Designing a nanobody against a lumazine-binding protein

A patch of aromatic rings mixed with lysines, amides and exposed backbone poses a double problem: a binder must cover the greasy surface while offering partners to the polar groups it takes away from water. The target here, a lumazine-binding protein from Sphingobacterium hungaricum (possibly one domain of it), presents such a patch.

Target sequence: MKNLIKTIAFLSFLVFSMSSFAKTANPYKNASAPSIVDSYIQAVSMGNTKYSKYLFTEDFKFIQANKNSKQYNKKELTAFLKKQEGFIMNCETSYKIIEQNKDFSVAKVTMVFPSFTRTDYVTLSNSDKTWAITQVVTTFDNSRSFFQ

Starting nanobody: QVQLVESGGGLVQAGGSLRLSCAASGNLSDYYRMGWYRQTPGSQRELVATIEIYRGAGAGNTNYVDSVKGRFTISGDNAKNTVYLQMSSLKPEDTAVYYCNLLPLGYYDLFDDDYWGQGTQVTVSS

The predicted pose of the binder on its target:
């Protein structure tokens, strides 16, 4: 009776504790900087947003370079990305790494839409073998589109 | 500043057809996603169909929930700022309130909340 009661209470505590920790695994641990950039592209343009919160540092900033230096934080970007889950944007996406060393990387991500081009400058840092995005600076150019 | 007005709901026999319309007005974004979600009592709203709209360039990608593929078609009329959902081969499980949704995706409104219509009832009888 007492051992069964302790077992039930222990299992109830474990179930609650397991629920509290179920989302803590970082799938991007040990991923390369290019792999993080590819996952960023998957999140922002291809609707693969399930693990997007692990792409960004806690101090992450999203910056719109063309408009009054508006900034958004990690919570705001990840909330937006959650709304994009499962949606594939009609754009042609490419990137190149424009800076790379053991601690730091910058990727230029280009998304060409029917009526405009969006360019994201993605800044990454490496902390303890974990690459994460510290900053995105986005620009908008409606002089370039699918049809040049 | 965006307003959405749904129309075209009603009662229809199983196997029948309906066409929903959603007219958008107000200060529309340069790029937005429009479409329908549906809801039954006691459930969350679920996606039905969406279409991307690029002002000045026309419609982009469409998206459908699996249960309506091949039966429902979403389309847009940019001149009227209106999207249509053609619903065919209707089943009793399609019975729900259908809500028009518009999500701004343009540079100046990328983090703005989406807009919802008031809903239109679709009832499919056996």
């Amino acid at each position: 009776m007492k051992n069964l009661i302790k077992t039930i209470a222990f299992l109830s505590f474990l179930v609650f504790s397991m629920s509290s920790f179920a989302k803590t695994a970082n799938p991007y641990k040990n991923a390369s900087a290019p792999s993080i950039v590819d996952s960023y592209i998957q999140a922002v343009s291809m609707g693969n947003t399930k693990y997007s919160k692990y792409l960004f540092t806690e101090d992450f900033k999203f910056i719109q370079a063309n408009k009054n230096s508006k900034q958004y934080n990690k919570k705001e970007l990840t909330a937006f990305l959650k709304k994009q889950e499962g949606f594939i944007m009609n754009c042609e996406t490419s990137y190149k790494i424009i800076e790379q060393n053991k601690d730091f990387s910058v990727a230029k991500v280009t998304m060409v839409f029917p009526s405009f081009t969006r360019t994201d400058y993605v800044t990454l840092s490496n902390s303890d073998k974990t690459w994460a995005i510290t900053q995105v600076v986005t620009t908008f150019d409606n002089s370039r589109s699918f049809f040049q | 500043q965006v307003q959405l007005v749904e129309s075209g709901g009603g009662l229809v026999q199983a196997g029948g057809s309906l066409r929903l319309s959603c007219a958008a007005s107000g200060n529309l974004s340069d790029y937005y996603r429009m479409g329908w979600y549906r809801q039954t009592p006691g459930s969350q709203r679920e996606l039905v169909a969406t279409i991307e709209i690029y002002r000045g360039a026309g419609a982009g990608n469409t998206n459908y929930v699996d249960s309506v593929k091949g039966r429902f078609t979403i389309s847009g009329d940019n001149a009227k700022n209106t999207v249509y959902l053609q619903m065919s081969s209707l089943k009793p499980e399609d019975t729900a309130v259908y809500y028009c949704n518009l999500l701004p995706l343009g540079y100046y409104d990328l983090f703005d909340d989406d807009y919802w219509g008031q809903g239109t009832q679709v009832t499919v009888s056996s």

All structures and outcomes here are computed, with nothing measured in a lab. Numbering is sequential along each chain, not by an antibody scheme. Every swap is in the binder, and each variant is compared with the baseline, the best design so far.

The first variant, Y31V, replaces a CDR1 tyrosine that lies against target Phe113 and Phe116. Probably, it leaves the binder holding on far less tightly in the prediction. No reliable pose emerges, which suggests that valine is too short to stand in for the ring.

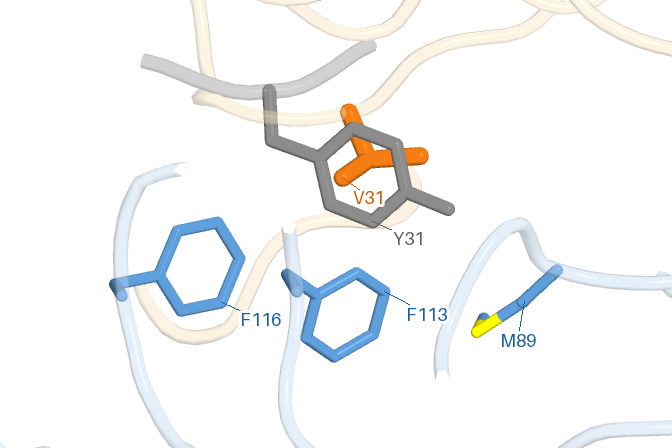
Y31V near target Met89, Phe113 and Phe116, with the old side chain gray, the new one orange and target residues blue. Only one of the repeated predictions is pictured each time, with dashes for its possible hydrogen bonds; the text counts only contacts that most of the models share.

A57V and Y107R come together. In CDR2, Ala57 touches target Pro114 and Ser115; in CDR3, Tyr107 meets target Gln64, Asn66, Lys67 and Phe140. This variant is predicted to outperform the baseline, and replaces it. Val57 only grazes its neighbours, while Arg107 lies along target Phe116 and Phe140 and hydrogen-bonds to Asn142 and, through its own backbone, Asn66. Arginine's long stem and polar tip may suit this mixed surface, though neither swap is isolated.

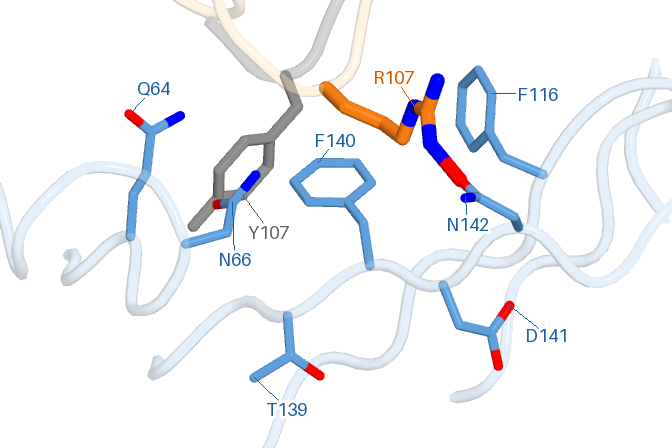
Y107R among target Gln64, Asn66, Phe116, Phe140 and Asn142.

Y31I and R107Q alter the ring beside target Phe113 and the arginine reaching target Asn142. Together they weaken predicted binding. Both new side chains keep the old partners, so those contacts do not explain the loss, although binder Tyr54 slips off target Phe113.

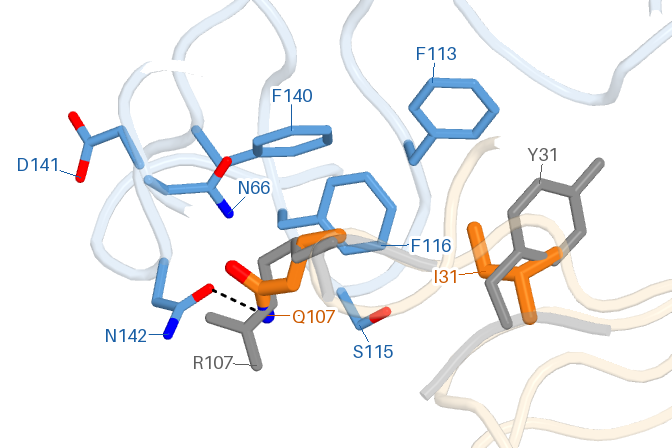
R107Q and Y31I with target Phe113, Phe116, Phe140 and Asn142.

R107H alone puts a compact ring where arginine spans target Asn66, Phe116, Phe140 and Asn142. It appears highly detrimental to modelled binding. Histidine keeps only Phe140, probably because it lacks the reach and flexibility to serve the other partners.

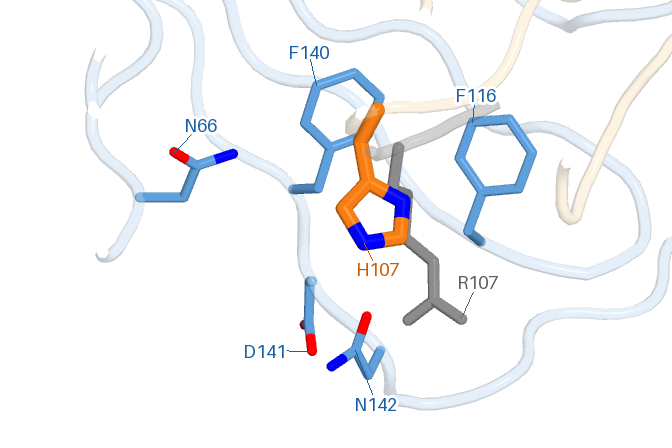
R107H beside target Asn66, Phe116, Phe140 and Asn142.

Y54R and Y108A remove two tyrosines. In CDR2, Tyr54 touches target Phe113 and Pro114 and hydrogen-bonds to the Asn90 backbone; in CDR3, the Tyr108 backbone bonds to target Lys67. Under these swaps, the interface is expected to become far weaker. The binder has no dependable placement, and losing either ring could be responsible.

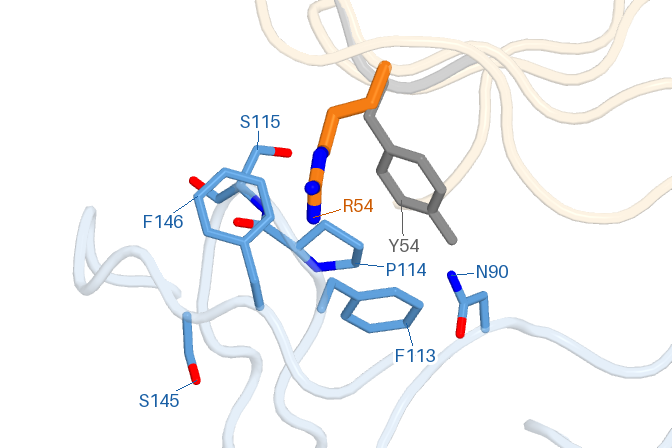
Y54R, laid onto the earlier design's pose, near target Asn90, Phe113 and Pro114.

Y54G strips away the same CDR2 ring, while D112A removes a CDR3 salt bridge to target Lys67. The pair probably loosens binding greatly, as computed. Gly54 makes no lasting contact, and Ala112 merely brushes target Phe80. Lost aromatic cover and lost charge pairing may both contribute.

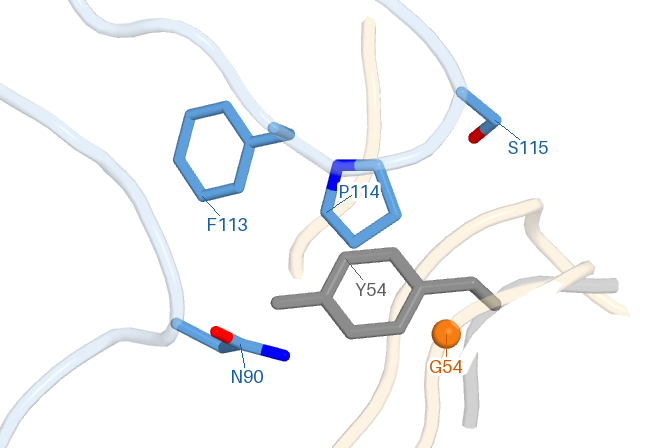
Y54G beside target Asn90, Phe113, Pro114 and Ser115.

Y31H changes the ring against target Phe113 and Phe116, and G106Y enlarges a CDR3 glycine that skims target Phe140. This binder falls far below the baseline in predicted binding. His31 keeps both partners and Tyr106 reaches target Phe116 and Phe140, but binder Arg107 loses Phe116 and its bond to Asn66. The added ring may crowd out a useful neighbour, or histidine may be too polar.

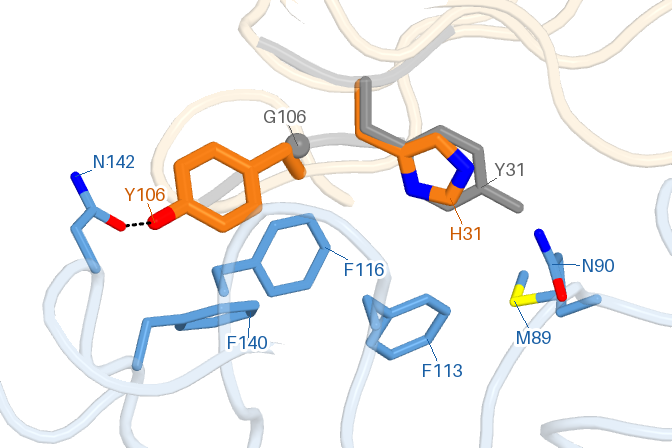
Y31H and G106Y with target Phe113, Phe116 and Phe140.

L110I and D113A both lie in CDR3. Leu110 touches target Phe80 and bonds through its backbone to Gln64, while Asp113 grazes target Lys83. The swaps sharply weaken computed binding. Ile110 meets target Phe62 instead, without the backbone bond, and Ala113 finds no stable partner. Branching near the backbone may distort the loop, though the missing charge could also matter.

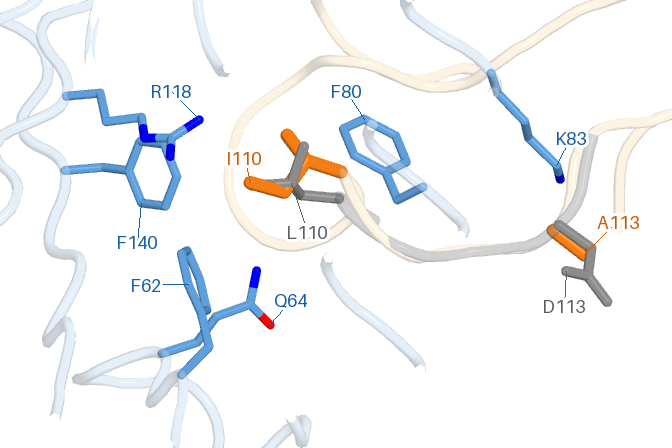
L110I and D113A near target Phe62, Gln64, Phe80 and Lys83.

R107L removes the polar tip that reaches target Asn142, and F111L shrinks a CDR3 ring nestled among target Phe62, Tyr72, Leu77 and Phe80. The combination appears detrimental to predicted binding. Leu111 keeps those neighbours, whereas Leu107 loses its hydrogen bonds and target Phe116. That points toward position 107 without proving it responsible.

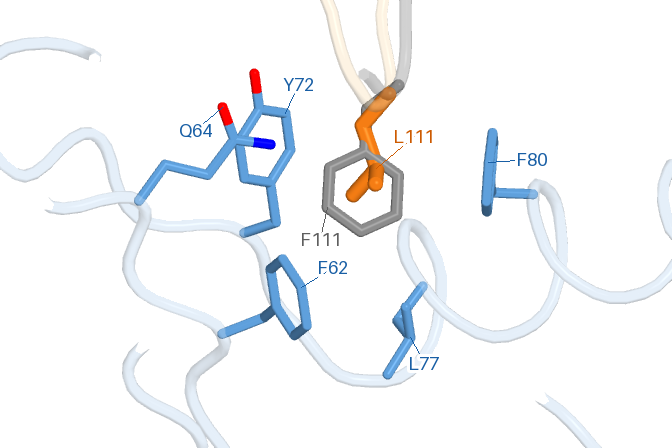
F111L among target Phe62, Tyr72, Leu77 and Phe80.

R33K shortens a CDR1 arginine that bonds to target Gln84 and rests on Phe87; D113N neutralizes the aspartate near target Lys83. Under these swaps the modelled interface becomes stronger, and both enter the baseline. Lys33 keeps Phe87 and bonds to the Lys83 backbone, while Asn113 remains peripheral. Binder Glu52 gains target Phe87, Met89 and a bond to the Asn90 backbone, as binder Leu47, Thr50 and Asn63 loosen from Phe87. The benefit may come from this resettling.

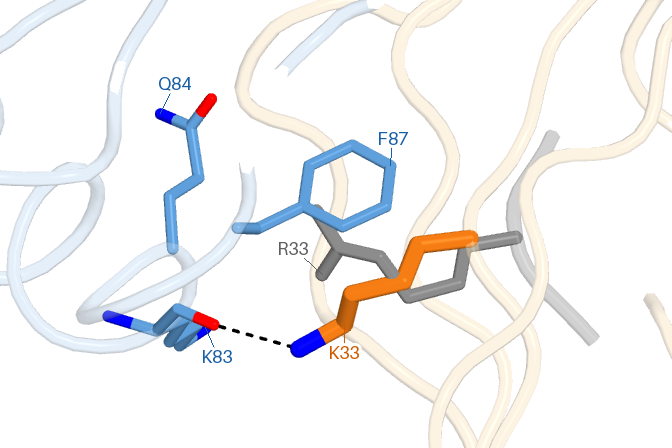
R33K beside target Lys83, Gln84 and Phe87.

E52Q takes the charge off that CDR2 glutamate, which lies against target Phe87, Met89 and Asn90. The likely result, by prediction, is much looser binding. Gln52 keeps these contacts and even adds a bond to the target Ile88 backbone, so contacts do not explain the drop. The charge itself may matter, perhaps by balancing binder Lys33.

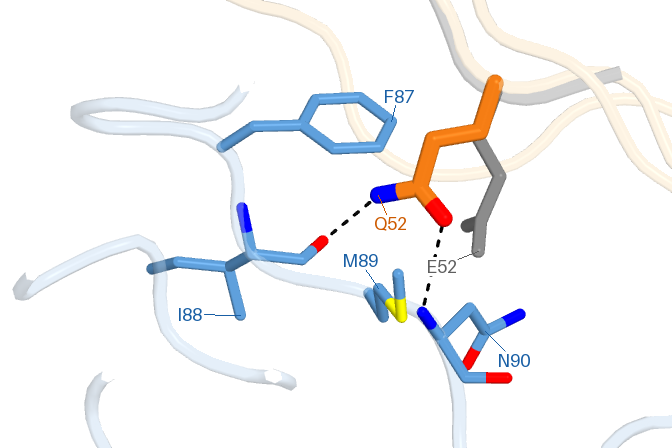
E52Q alongside target Phe87, Ile88, Met89 and Asn90.

Y31V now comes with K33R. Tyr31 touches target Met89, Phe113 and Phe116, and Lys33 meets target Lys83 and Phe87. This variant is expected to underperform the baseline. Val31 reaches only Phe116; Arg33 regains target Gln84, but binder Glu52 gives up its recent gains. This reversal suggests that position 33 influences how Glu52 sits.

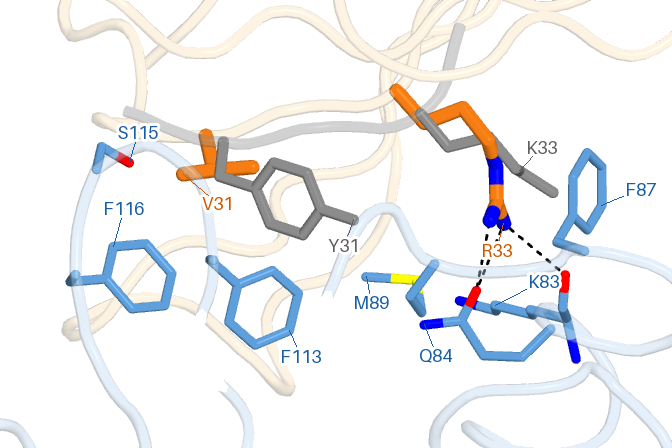
Y31V and K33R with target Lys83, Gln84, Phe87, Phe113 and Phe116.

L105P and L110I change two CDR3 leucines. Leu105 touches target Phe80, Gln84, Phe87 and Met89, and Leu110 meets target Phe62, Gln64 and Phe80. The pair greatly weakens predicted binding. No trustworthy pose results; proline and isoleucine both restrict the backbone and may prevent the loop from fitting.

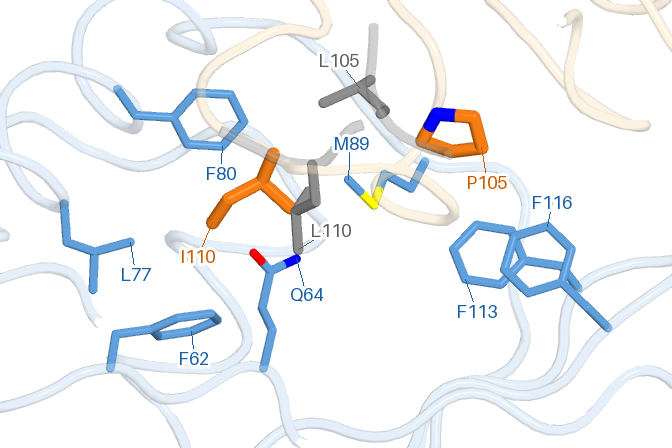
L110I and L105P near target Phe62, Gln64, Phe80 and Met89.

Y31V, again removing the ring beside target Met89, Phe113 and Phe116, is paired with L103I, at a CDR3 leucine touching target Lys83. This appears strongly detrimental to computed binding. Val31 retains only Phe116 and Ile103 has no consistent partner, so lost nonpolar contact at both places is a plausible cause.

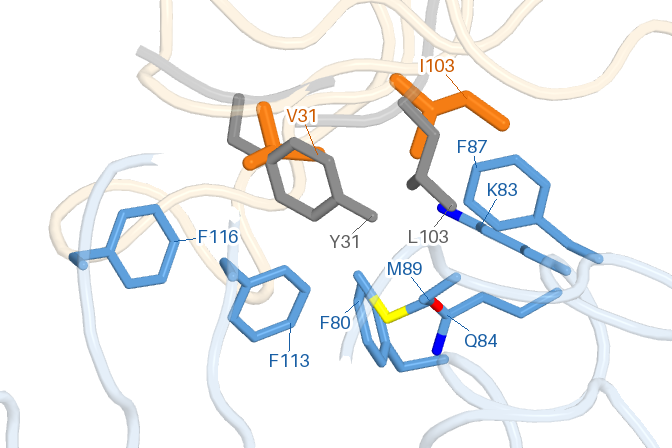
Y31V and L103I with target Lys83, Met89, Phe113 and Phe116.

L105V shortens the leucine among target Phe80, Gln84, Phe87 and Met89, and D112G removes an aspartate that skims target Lys67 and Phe80. Under these swaps the interface is predicted to become far weaker. The pose is too uncertain to read. Valine may underfill the space, and glycine may slacken the loop.

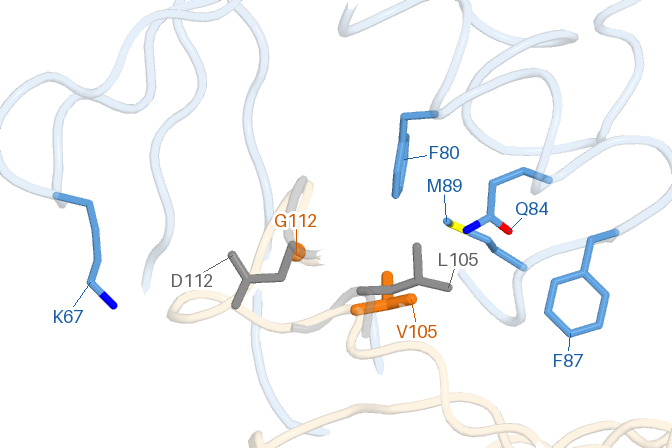
L105V and D112G near target Lys67, Phe80, Phe87 and Met89.

Y54W enlarges the ring that touches target Phe113 and Pro114 and bonds to the Asn90 backbone. It probably tightens binding, as modelled, and joins the baseline. Trp54 rests against target Asn90 and Pro114 without that hydrogen bond, suggesting that a broad aromatic face is worth more here than the hydroxyl.

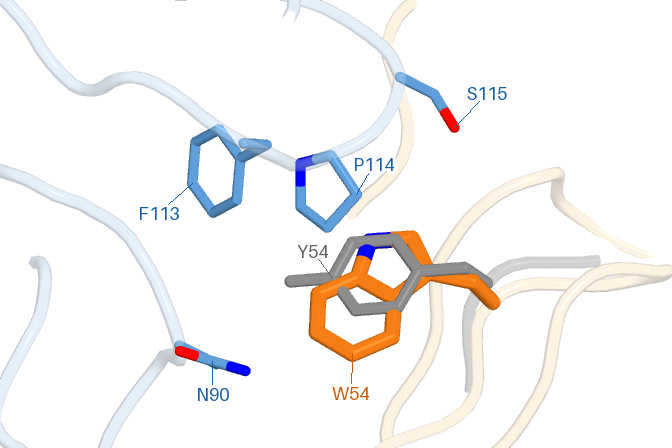
Y54W beside target Asn90, Phe113, Pro114 and Ser115.

T50L replaces a CDR2 threonine that just reaches target Phe87, and F111M replaces the ring among target Phe62, Tyr72, Leu77 and Phe80. This binder outperforms the baseline in predicted binding, and both swaps are kept. Leu50 covers target Gly86 and Phe87, while Met111 preserves the ring's contacts. Extra nonpolar cover, a more adaptable side chain, or both may help.

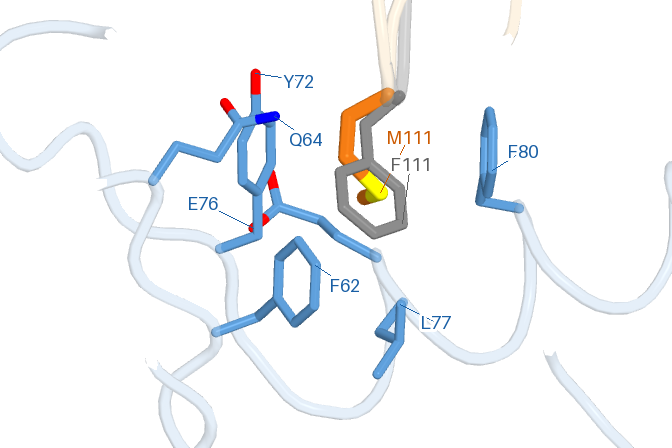
F111M among target Phe62, Tyr72, Leu77 and Phe80.

The best design overall carries R33K, T50L, Y54W, A57V, Y107R, F111M and D113N. It is predicted to bind far better than the starting nanobody, with a confidently modelled interface.

Final sequence: QVQLVESGGGLVQAGGSLRLSCAASGNLSDYYKMGWYRQTPGSQRELVALIEIWRGVGAGNTNYVDSVKGRFTISGDNAKNTVYLQMSSLKPEDTAVYYCNLLPLGRYDLMDNDYWGQGTQVTVSS

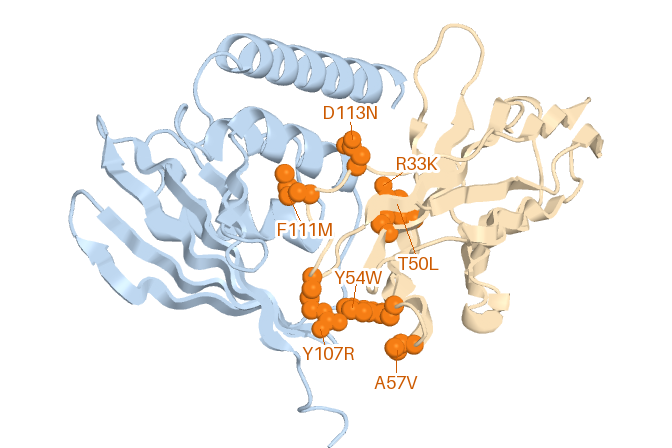
The whole final complex, with the target pale blue, the binder pale orange and side chains that differ from the start as orange spheres.

The predictions favor a binder that covers this target's aromatic clusters with large nonpolar side chains. Binder Tyr31 and Trp54 serve the patch around target Phe113 and Phe116. Binder Leu103, Leu105, Leu110 and Met111 surround target Phe80, with no ring required at 111, and binder Leu50 extends the cover over target Phe87.

Among the binder's polar positions, the predictions favor glutamate at 52, lysine at 33, and a long, polar-tipped arginine at 107 reaching target Asn142. Binder Asp112 and Asp114 pair with target Lys67 and Lys83 in the final model.

The clearest things to avoid, each tested alone, are valine at 31, glutamine at 52 and histidine at 107. Losing the ring at 54, removing Asp112, adding bulk at 106, and replacing the CDR3 leucines with isoleucine, valine or proline are also disfavored, though that evidence comes only from paired swaps.